# Minibinder design review: a four-helix bundle copper-binding protein from Chitinophagaceae

Target sequence: MPVQICMVFGTMFQEHALFFNHQYSKDMNGYHFYKDCIDSCLRCAAICNHCASACTEEKDVAMMAQCIRLDMECAATCYAAAQLMSLGSTYAVQLCSVCADICDACAAECGKHSNEHCRECAEACKQCADACRKMLIS

Starting binder, 85 residues: SPGRFLEIIEEMKQIVAYYVEKIAQYPDDLEMQKKGLEDLYNAYLAKRAEVIRKGEYTPFARALFVEFRKKLEELLDLVDEEIAQ

The binder's first and third helices lie along a target helix that presents Ile5, Phe9, Met12, Phe13, His16 and Phe20. Its second helix, the following loop and the start of the third meet a neighbouring target patch around Phe33, Tyr34, Val93 and Ser138, the last residue shown. All structures and outcomes here come from computational assessment of the interface, not from experiment.

## The central helix and the patch beside it

R48Q/K71E is a poorer predicted binder than the starting design. Binder Arg48 originally hydrogen-bonds to target Ser138, and binder Lys71 rests against target Val8 and Phe9. The variant cannot be placed reliably, so its new contacts are unknown.

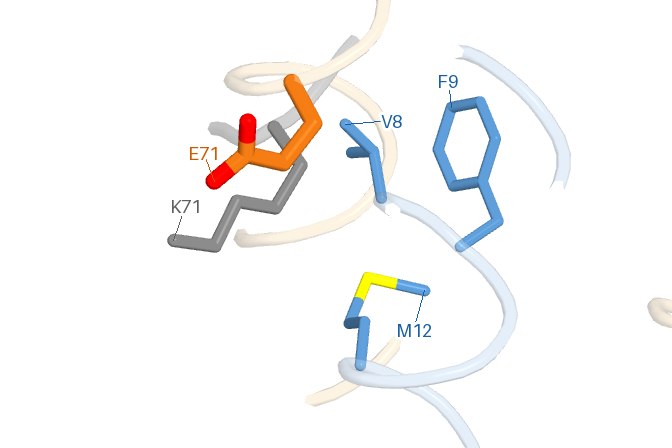
K71E beside target Val8, Phe9 and Met12, with the old side chain gray, the new one orange and target residues blue. Throughout, dashed lines are the polar contacts of just the one model drawn; the text counts only contacts that most of the models share.

R62F/L78E gives stronger predicted binding and becomes the best design so far. Binder Phe62 gives up arginine's hydrogen bonds to the target backbone but stays against target Tyr34 and Met135, plausible partners for an aromatic ring, and reaches Ser138. Binder Glu78 hydrogen-bonds to target Gln4, which leucine only grazed. Either change could account for the gain.

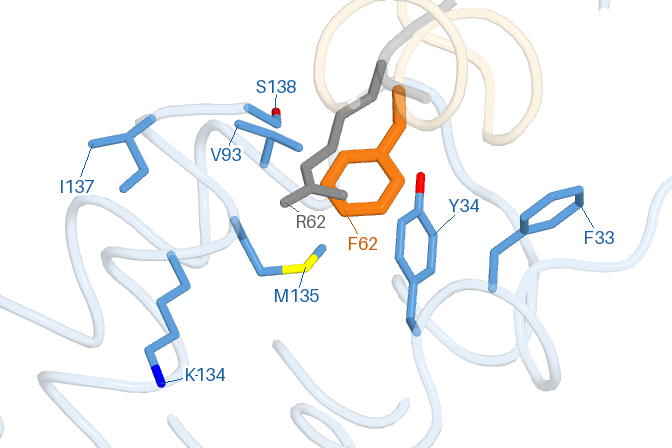
R62F among target Phe33, Tyr34, Met135 and Ser138.

F62K/V66L/L72Q weakens predicted binding and is dropped. Binder positions 62 and 66 lose their hold on the target's Tyr34, Met135 and Ser138 patch, and binder Gln72 only skims target Phe9. Lost nonpolar packing is a likely cause.

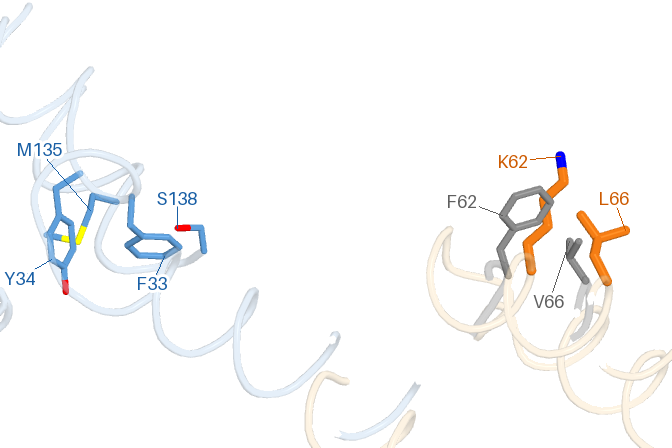
F62K/V66L near target Phe33, Tyr34, Met135 and Ser138.

F60E/R69I is a far poorer predicted binder. It removes the binder's Phe60 ring from among target Phe19, Phe20 and Phe33, along with binder Arg69's hydrogen bond to the backbone of target Ile137. No dependable model of the complex emerges, though a charge among those rings is probably costly.

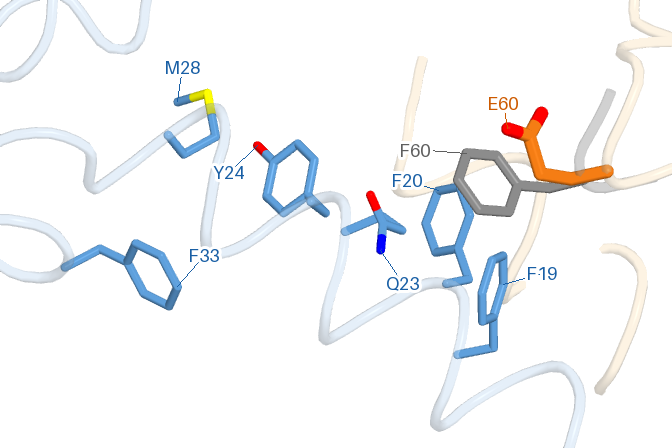
F60E with target Phe19, Phe20, Gln23, Met28 and Phe33.

## The aromatic face of the target helix

With P2V/L6I, predicted binding is essentially unchanged, and neither change is kept. Binder Val2 adds target Phe20 to the existing Tyr24 contact, while binder Ile6 meets target Ala17 and Phe20 just as leucine does.

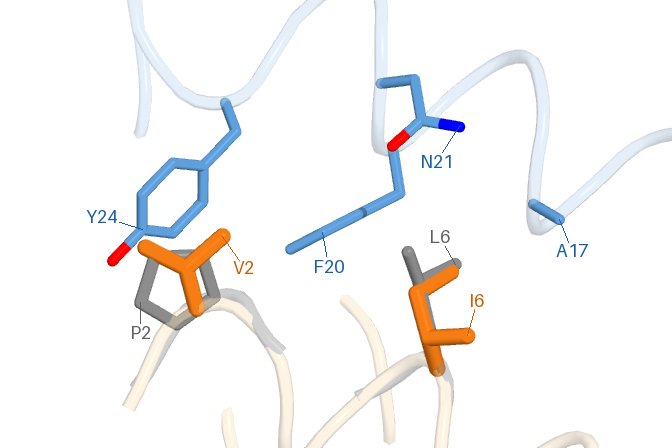
P2V/L6I beside target Ala17, Phe20, Asn21 and Tyr24.

Predicted binding is far weaker with L64Q/L72T. Binder Gln64 keeps target His16 but loses Phe13, and the short binder Thr72 hardly reaches target Phe9. Both put polar groups where leucines covered aromatic rings, which probably suits this face badly.

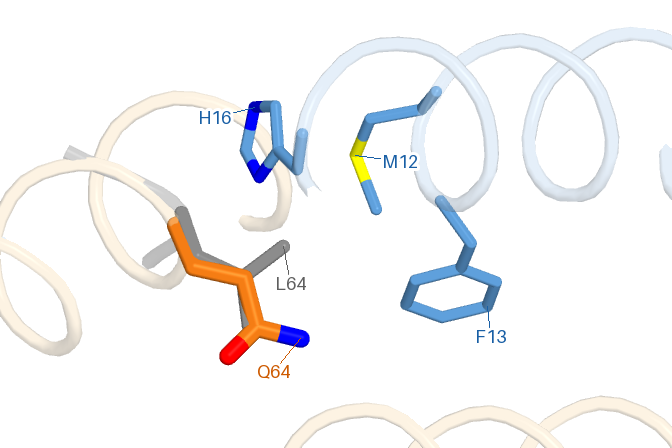
L64Q facing target Met12, Phe13 and His16.

K13V/R69M makes a poorer predicted binder. Binder Val13 still touches target Phe13, but binder Met69 cannot reproduce arginine's hydrogen bond to the backbone of target Ile137. The binder's first helix also sheds some contacts, so the cost may be shared.

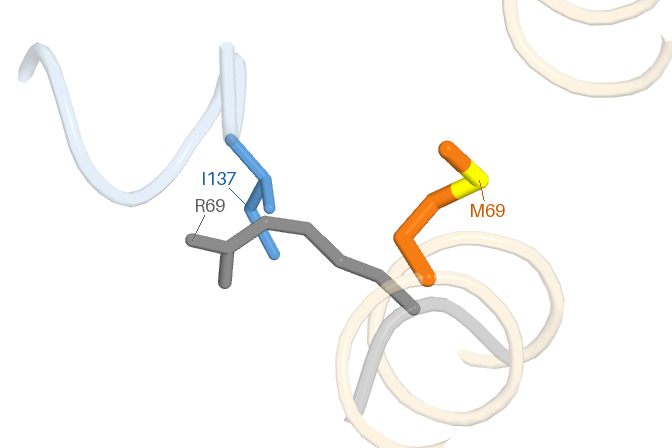
R69M next to target Ile137.

A24F/L64Y also lowers predicted binding. Both larger binder side chains reach further, Phe24 adding target Val3 and Tyr64 adding target Met12. However, binder Phe5, Leu6 and Ile9 lose target His16, Ala17 and Phe13 respectively, suggesting that the added bulk displaces the first helix.

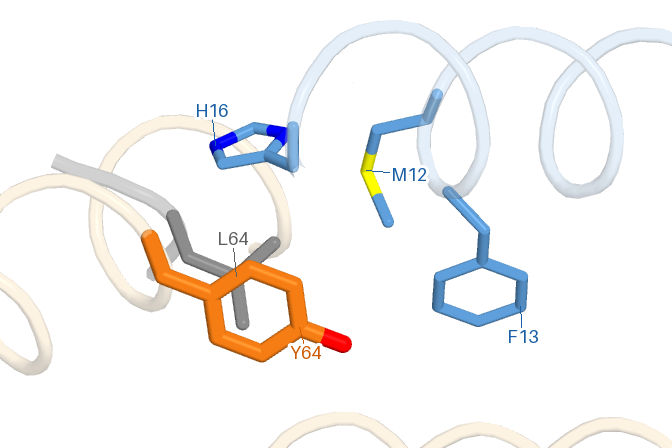
L64Y facing target Met12, Phe13 and His16.

L45P/L64F/E73K is a better predicted binder, and all three changes join R62F/L78E. Binder positions 45 and 73 have no lasting target contact before or after. Binder Phe64 keeps target Phe13 and His16 and adds Met12, making it the likeliest contributor. Tyrosine reaches the same residues, so its hydroxyl or the different accompanying changes may explain the opposite result.

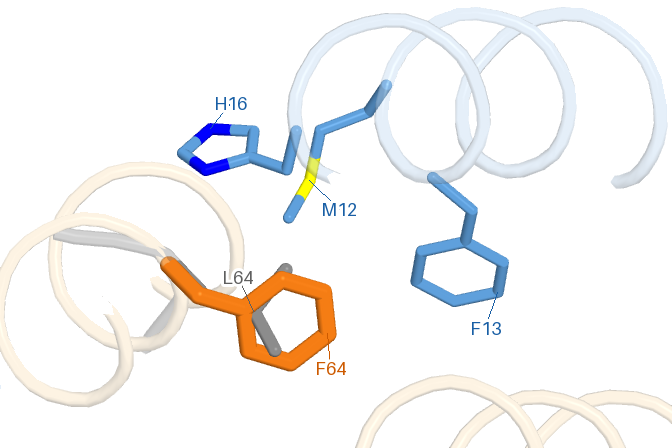
L64F facing target Met12, Phe13 and His16.

## The target's N-terminus and the rims of the site

I52T/V79I strengthens predicted binding and is carried forward. Neither binder position changes partner: 52 still meets target Gln94, and 79 target Met1. Elsewhere, binder Phe60, Phe62 and Leu75 gain contacts while Arg48 loses some hydrogen bonds. The contacts offer no clear explanation.

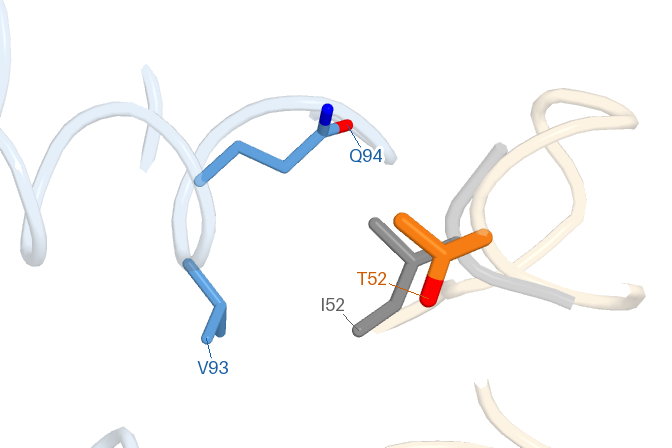
I52T beside target Val93 and Gln94.

F60E/L75E leaves predicted binding much weaker. Of the broad patch covered by binder Phe60, glutamate retains only target Phe20. Binder Glu75 hydrogen-bonds to target Gln4 but forfeits leucine's packing against target Met1, Ile5, Val8 and Phe9. The new bond appears to be poor compensation for two stripped hydrophobic patches.

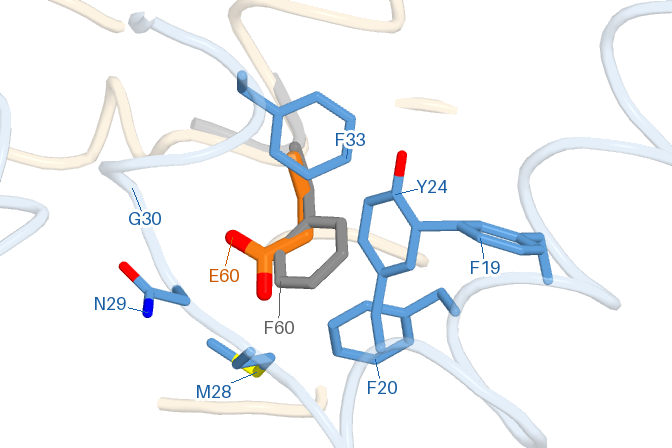
F60E with target Phe19, Phe20, Asn29, Gly30 and Phe33.

R48A/L75F is a much poorer predicted binder as well. Binder Ala48 loses arginine's hydrogen bond to the backbone of target Ser138, and binder Tyr44's bond there goes too. Binder Phe75 touches the same target residues as leucine. The lost bonds are the more visible cause, though the ring may also fit less well.

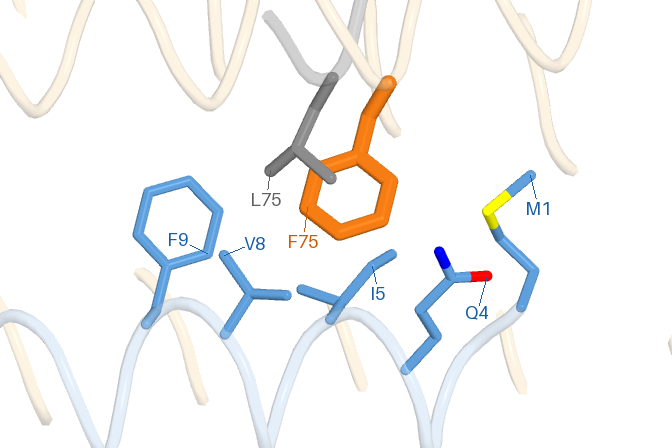
L75F among target Met1, Gln4, Ile5, Val8 and Phe9.

For Q33V/L75Q, predicted binding is weaker. Binder Val33 keeps only a faint contact with target Met1, and binder Gln75 merely brushes the surface that leucine covers. Binder Val20 also loses target Pro2 and Ile5, consistent with this end of the interface loosening.

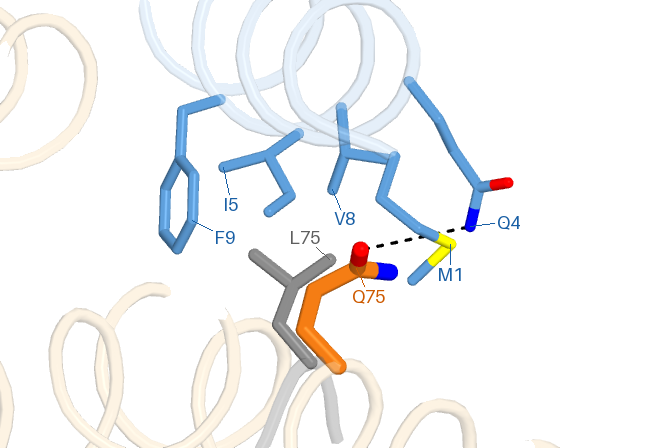
L75Q among target Met1, Gln4, Ile5, Val8 and Phe9.

P2Y/E31K yields a better predicted binder, now the best design so far. Binder Tyr2 gives up proline's contact with target Phe20, keeps Tyr24, and hydrogen-bonds to the backbones of target Asn29 and Gly88. Loops often leave backbone groups free for such a partner. Binder position 31 stays off the interface, so the tyrosine probably matters more, although it is not tested alone.

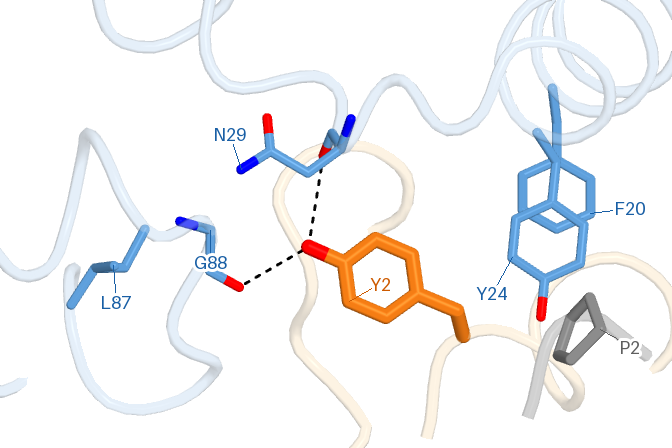
P2Y near target Phe20, Tyr24, Asn29 and Gly88.

## The binder's loop and the surface around target Ile5 and Phe9

T58N/L75Q greatly weakens predicted binding. In the best design so far, binder Thr58 lies against target Thr90, and binder Leu75 covers the start of the target helix. The variant's placement is uncertain, but the result agrees with the earlier losses involving polar residues at 75.

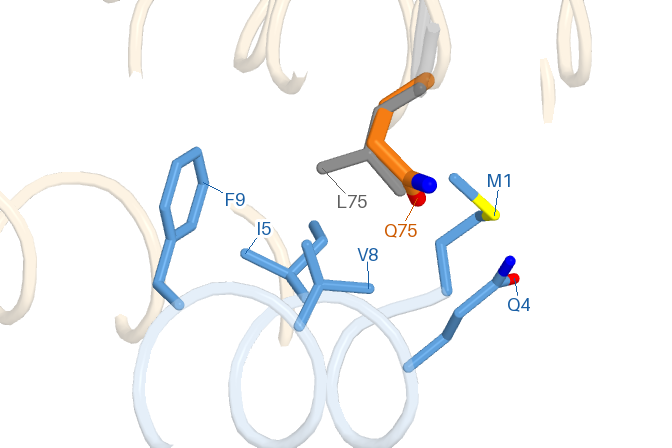
L75Q, laid onto the earlier design's pose, with target Met1, Gln4, Ile5, Val8 and Phe9.

Y57R/K71L is a far poorer predicted binder. Binder Tyr57 normally sits against target Val93 and hydrogen-bonds to Ser138, while binder Lys71 lies along target Val8 and Phe9. Without a trustworthy model of the variant, contacts cannot show which replacement matters.

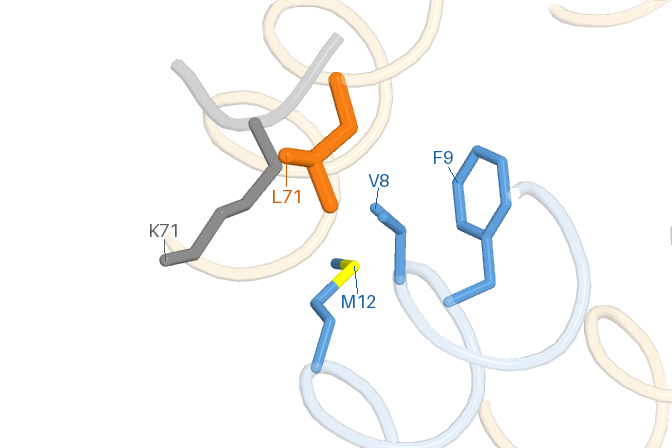
K71L beside target Val8, Phe9 and Met12.

Predicted binding also falls steeply with Y57H/L72H. Binder His57 keeps target Val93 but loses the bond to Ser138, plausibly because it is shorter than tyrosine. Binder His72 scarcely meets target Phe9, like glutamine and threonine before it.

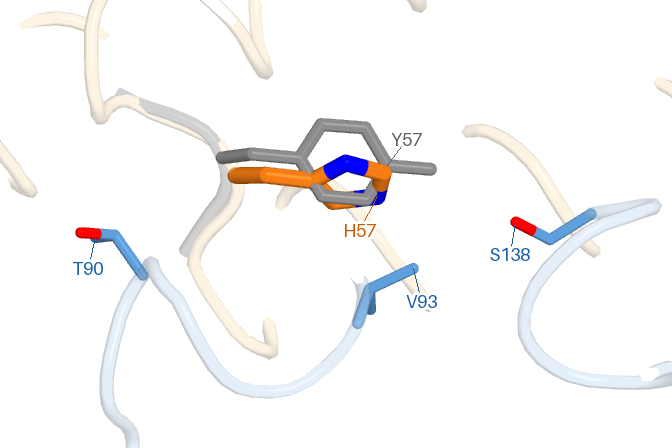
Y57H with target Thr90, Val93 and Ser138.

Y57K/I79L gives much weaker predicted binding. The changes replace the binder's tyrosine between target Val93 and Ser138 and its isoleucine against target Met1, and no reliable arrangement is found. Losing the ring is the larger chemical change and the likelier cause.

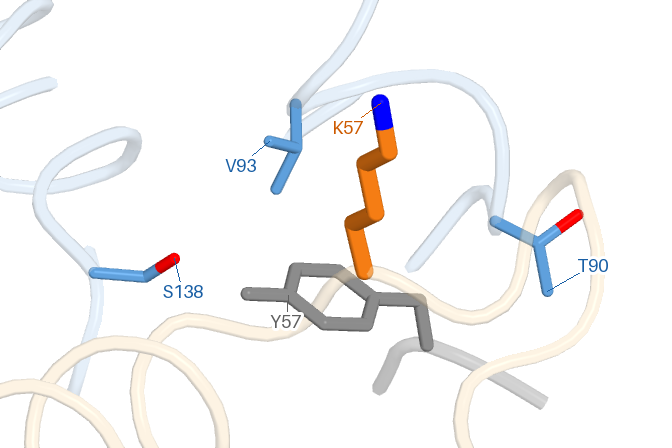
Y57K with target Thr90, Val93 and Ser138.

Q33M/L37Y/E82H is a much poorer predicted binder. Beforehand, binder Leu37 contacts target Ile5, binder Gln33 grazes target Met1 and Pro2, and binder Glu82 has no regular target partner. Tyrosine might crowd target Ile5, but the modelled complex is too uncertain to confirm this.

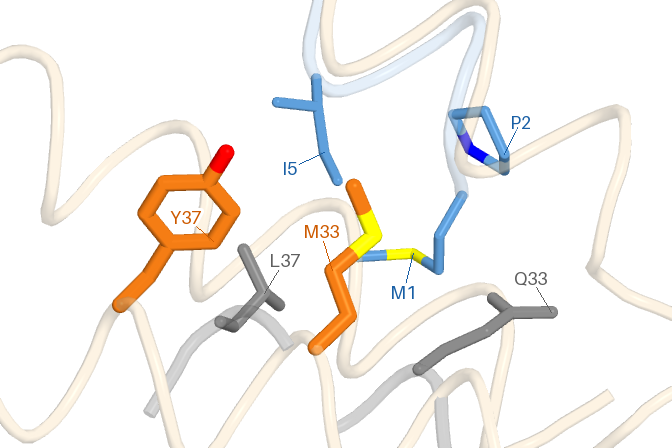
Q33M/L37Y, laid onto the earlier design's pose, with target Met1, Pro2 and Ile5.

## The whole interface

The best design overall carries P2Y/E31K/L45P/I52T/R62F/L64F/E73K/L78E/V79I. It is a far better predicted binder than the start, and its interface is modelled with confidence.

Final sequence: SYGRFLEIIEEMKQIVAYYVEKIAQYPDDLKMQKKGLEDLYNAYPAKRAEVTRKGEYTPFAFAFFVEFRKKLKELLDEIDEEIAQ

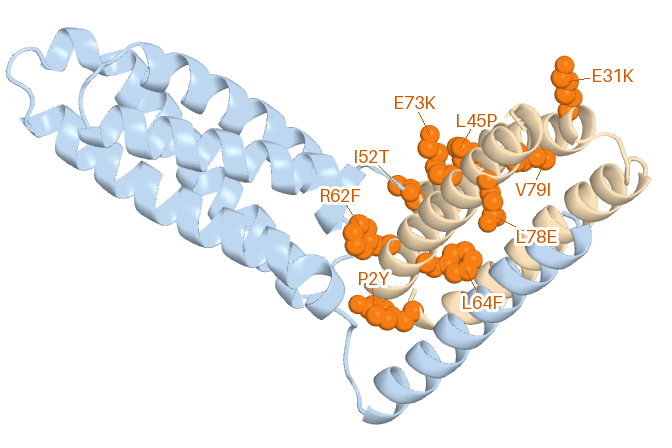
The final complex, with the target pale blue, the binder pale orange and side chains that differ from the start as orange spheres.

The predictions favor a continuous hydrophobic cover for the target helix. On the binder, that means phenylalanine at 60, 64 and 68 and leucine at 72 and 75, alongside the unchanged Phe5, Ile9, Val16 and Val20 of the first helix. Binder Phe62 extends the cover to target Phe33, Tyr34 and Met135.

Around this core, they favor side chains long enough to make hydrogen bonds: binder Tyr44, Arg48 and Tyr57 to target Ser138, binder Tyr2 to the target's loop backbone, and binder Glu78 to target Gln4. The Ser138 contacts deserve caution, since the full target chain may continue past it.

The predictions disfavor polar or charged replacements at binder positions 60, 62, 64, 72 and 75, and the removal of binder Arg48 or Tyr57. Extra bulk at binder positions 24, 37 and 75 also appears only in poorer predicted binders. Because every variant combines changes, these preferences are inferences, best supported where they recur, at binder positions 57, 60, 72 and 75.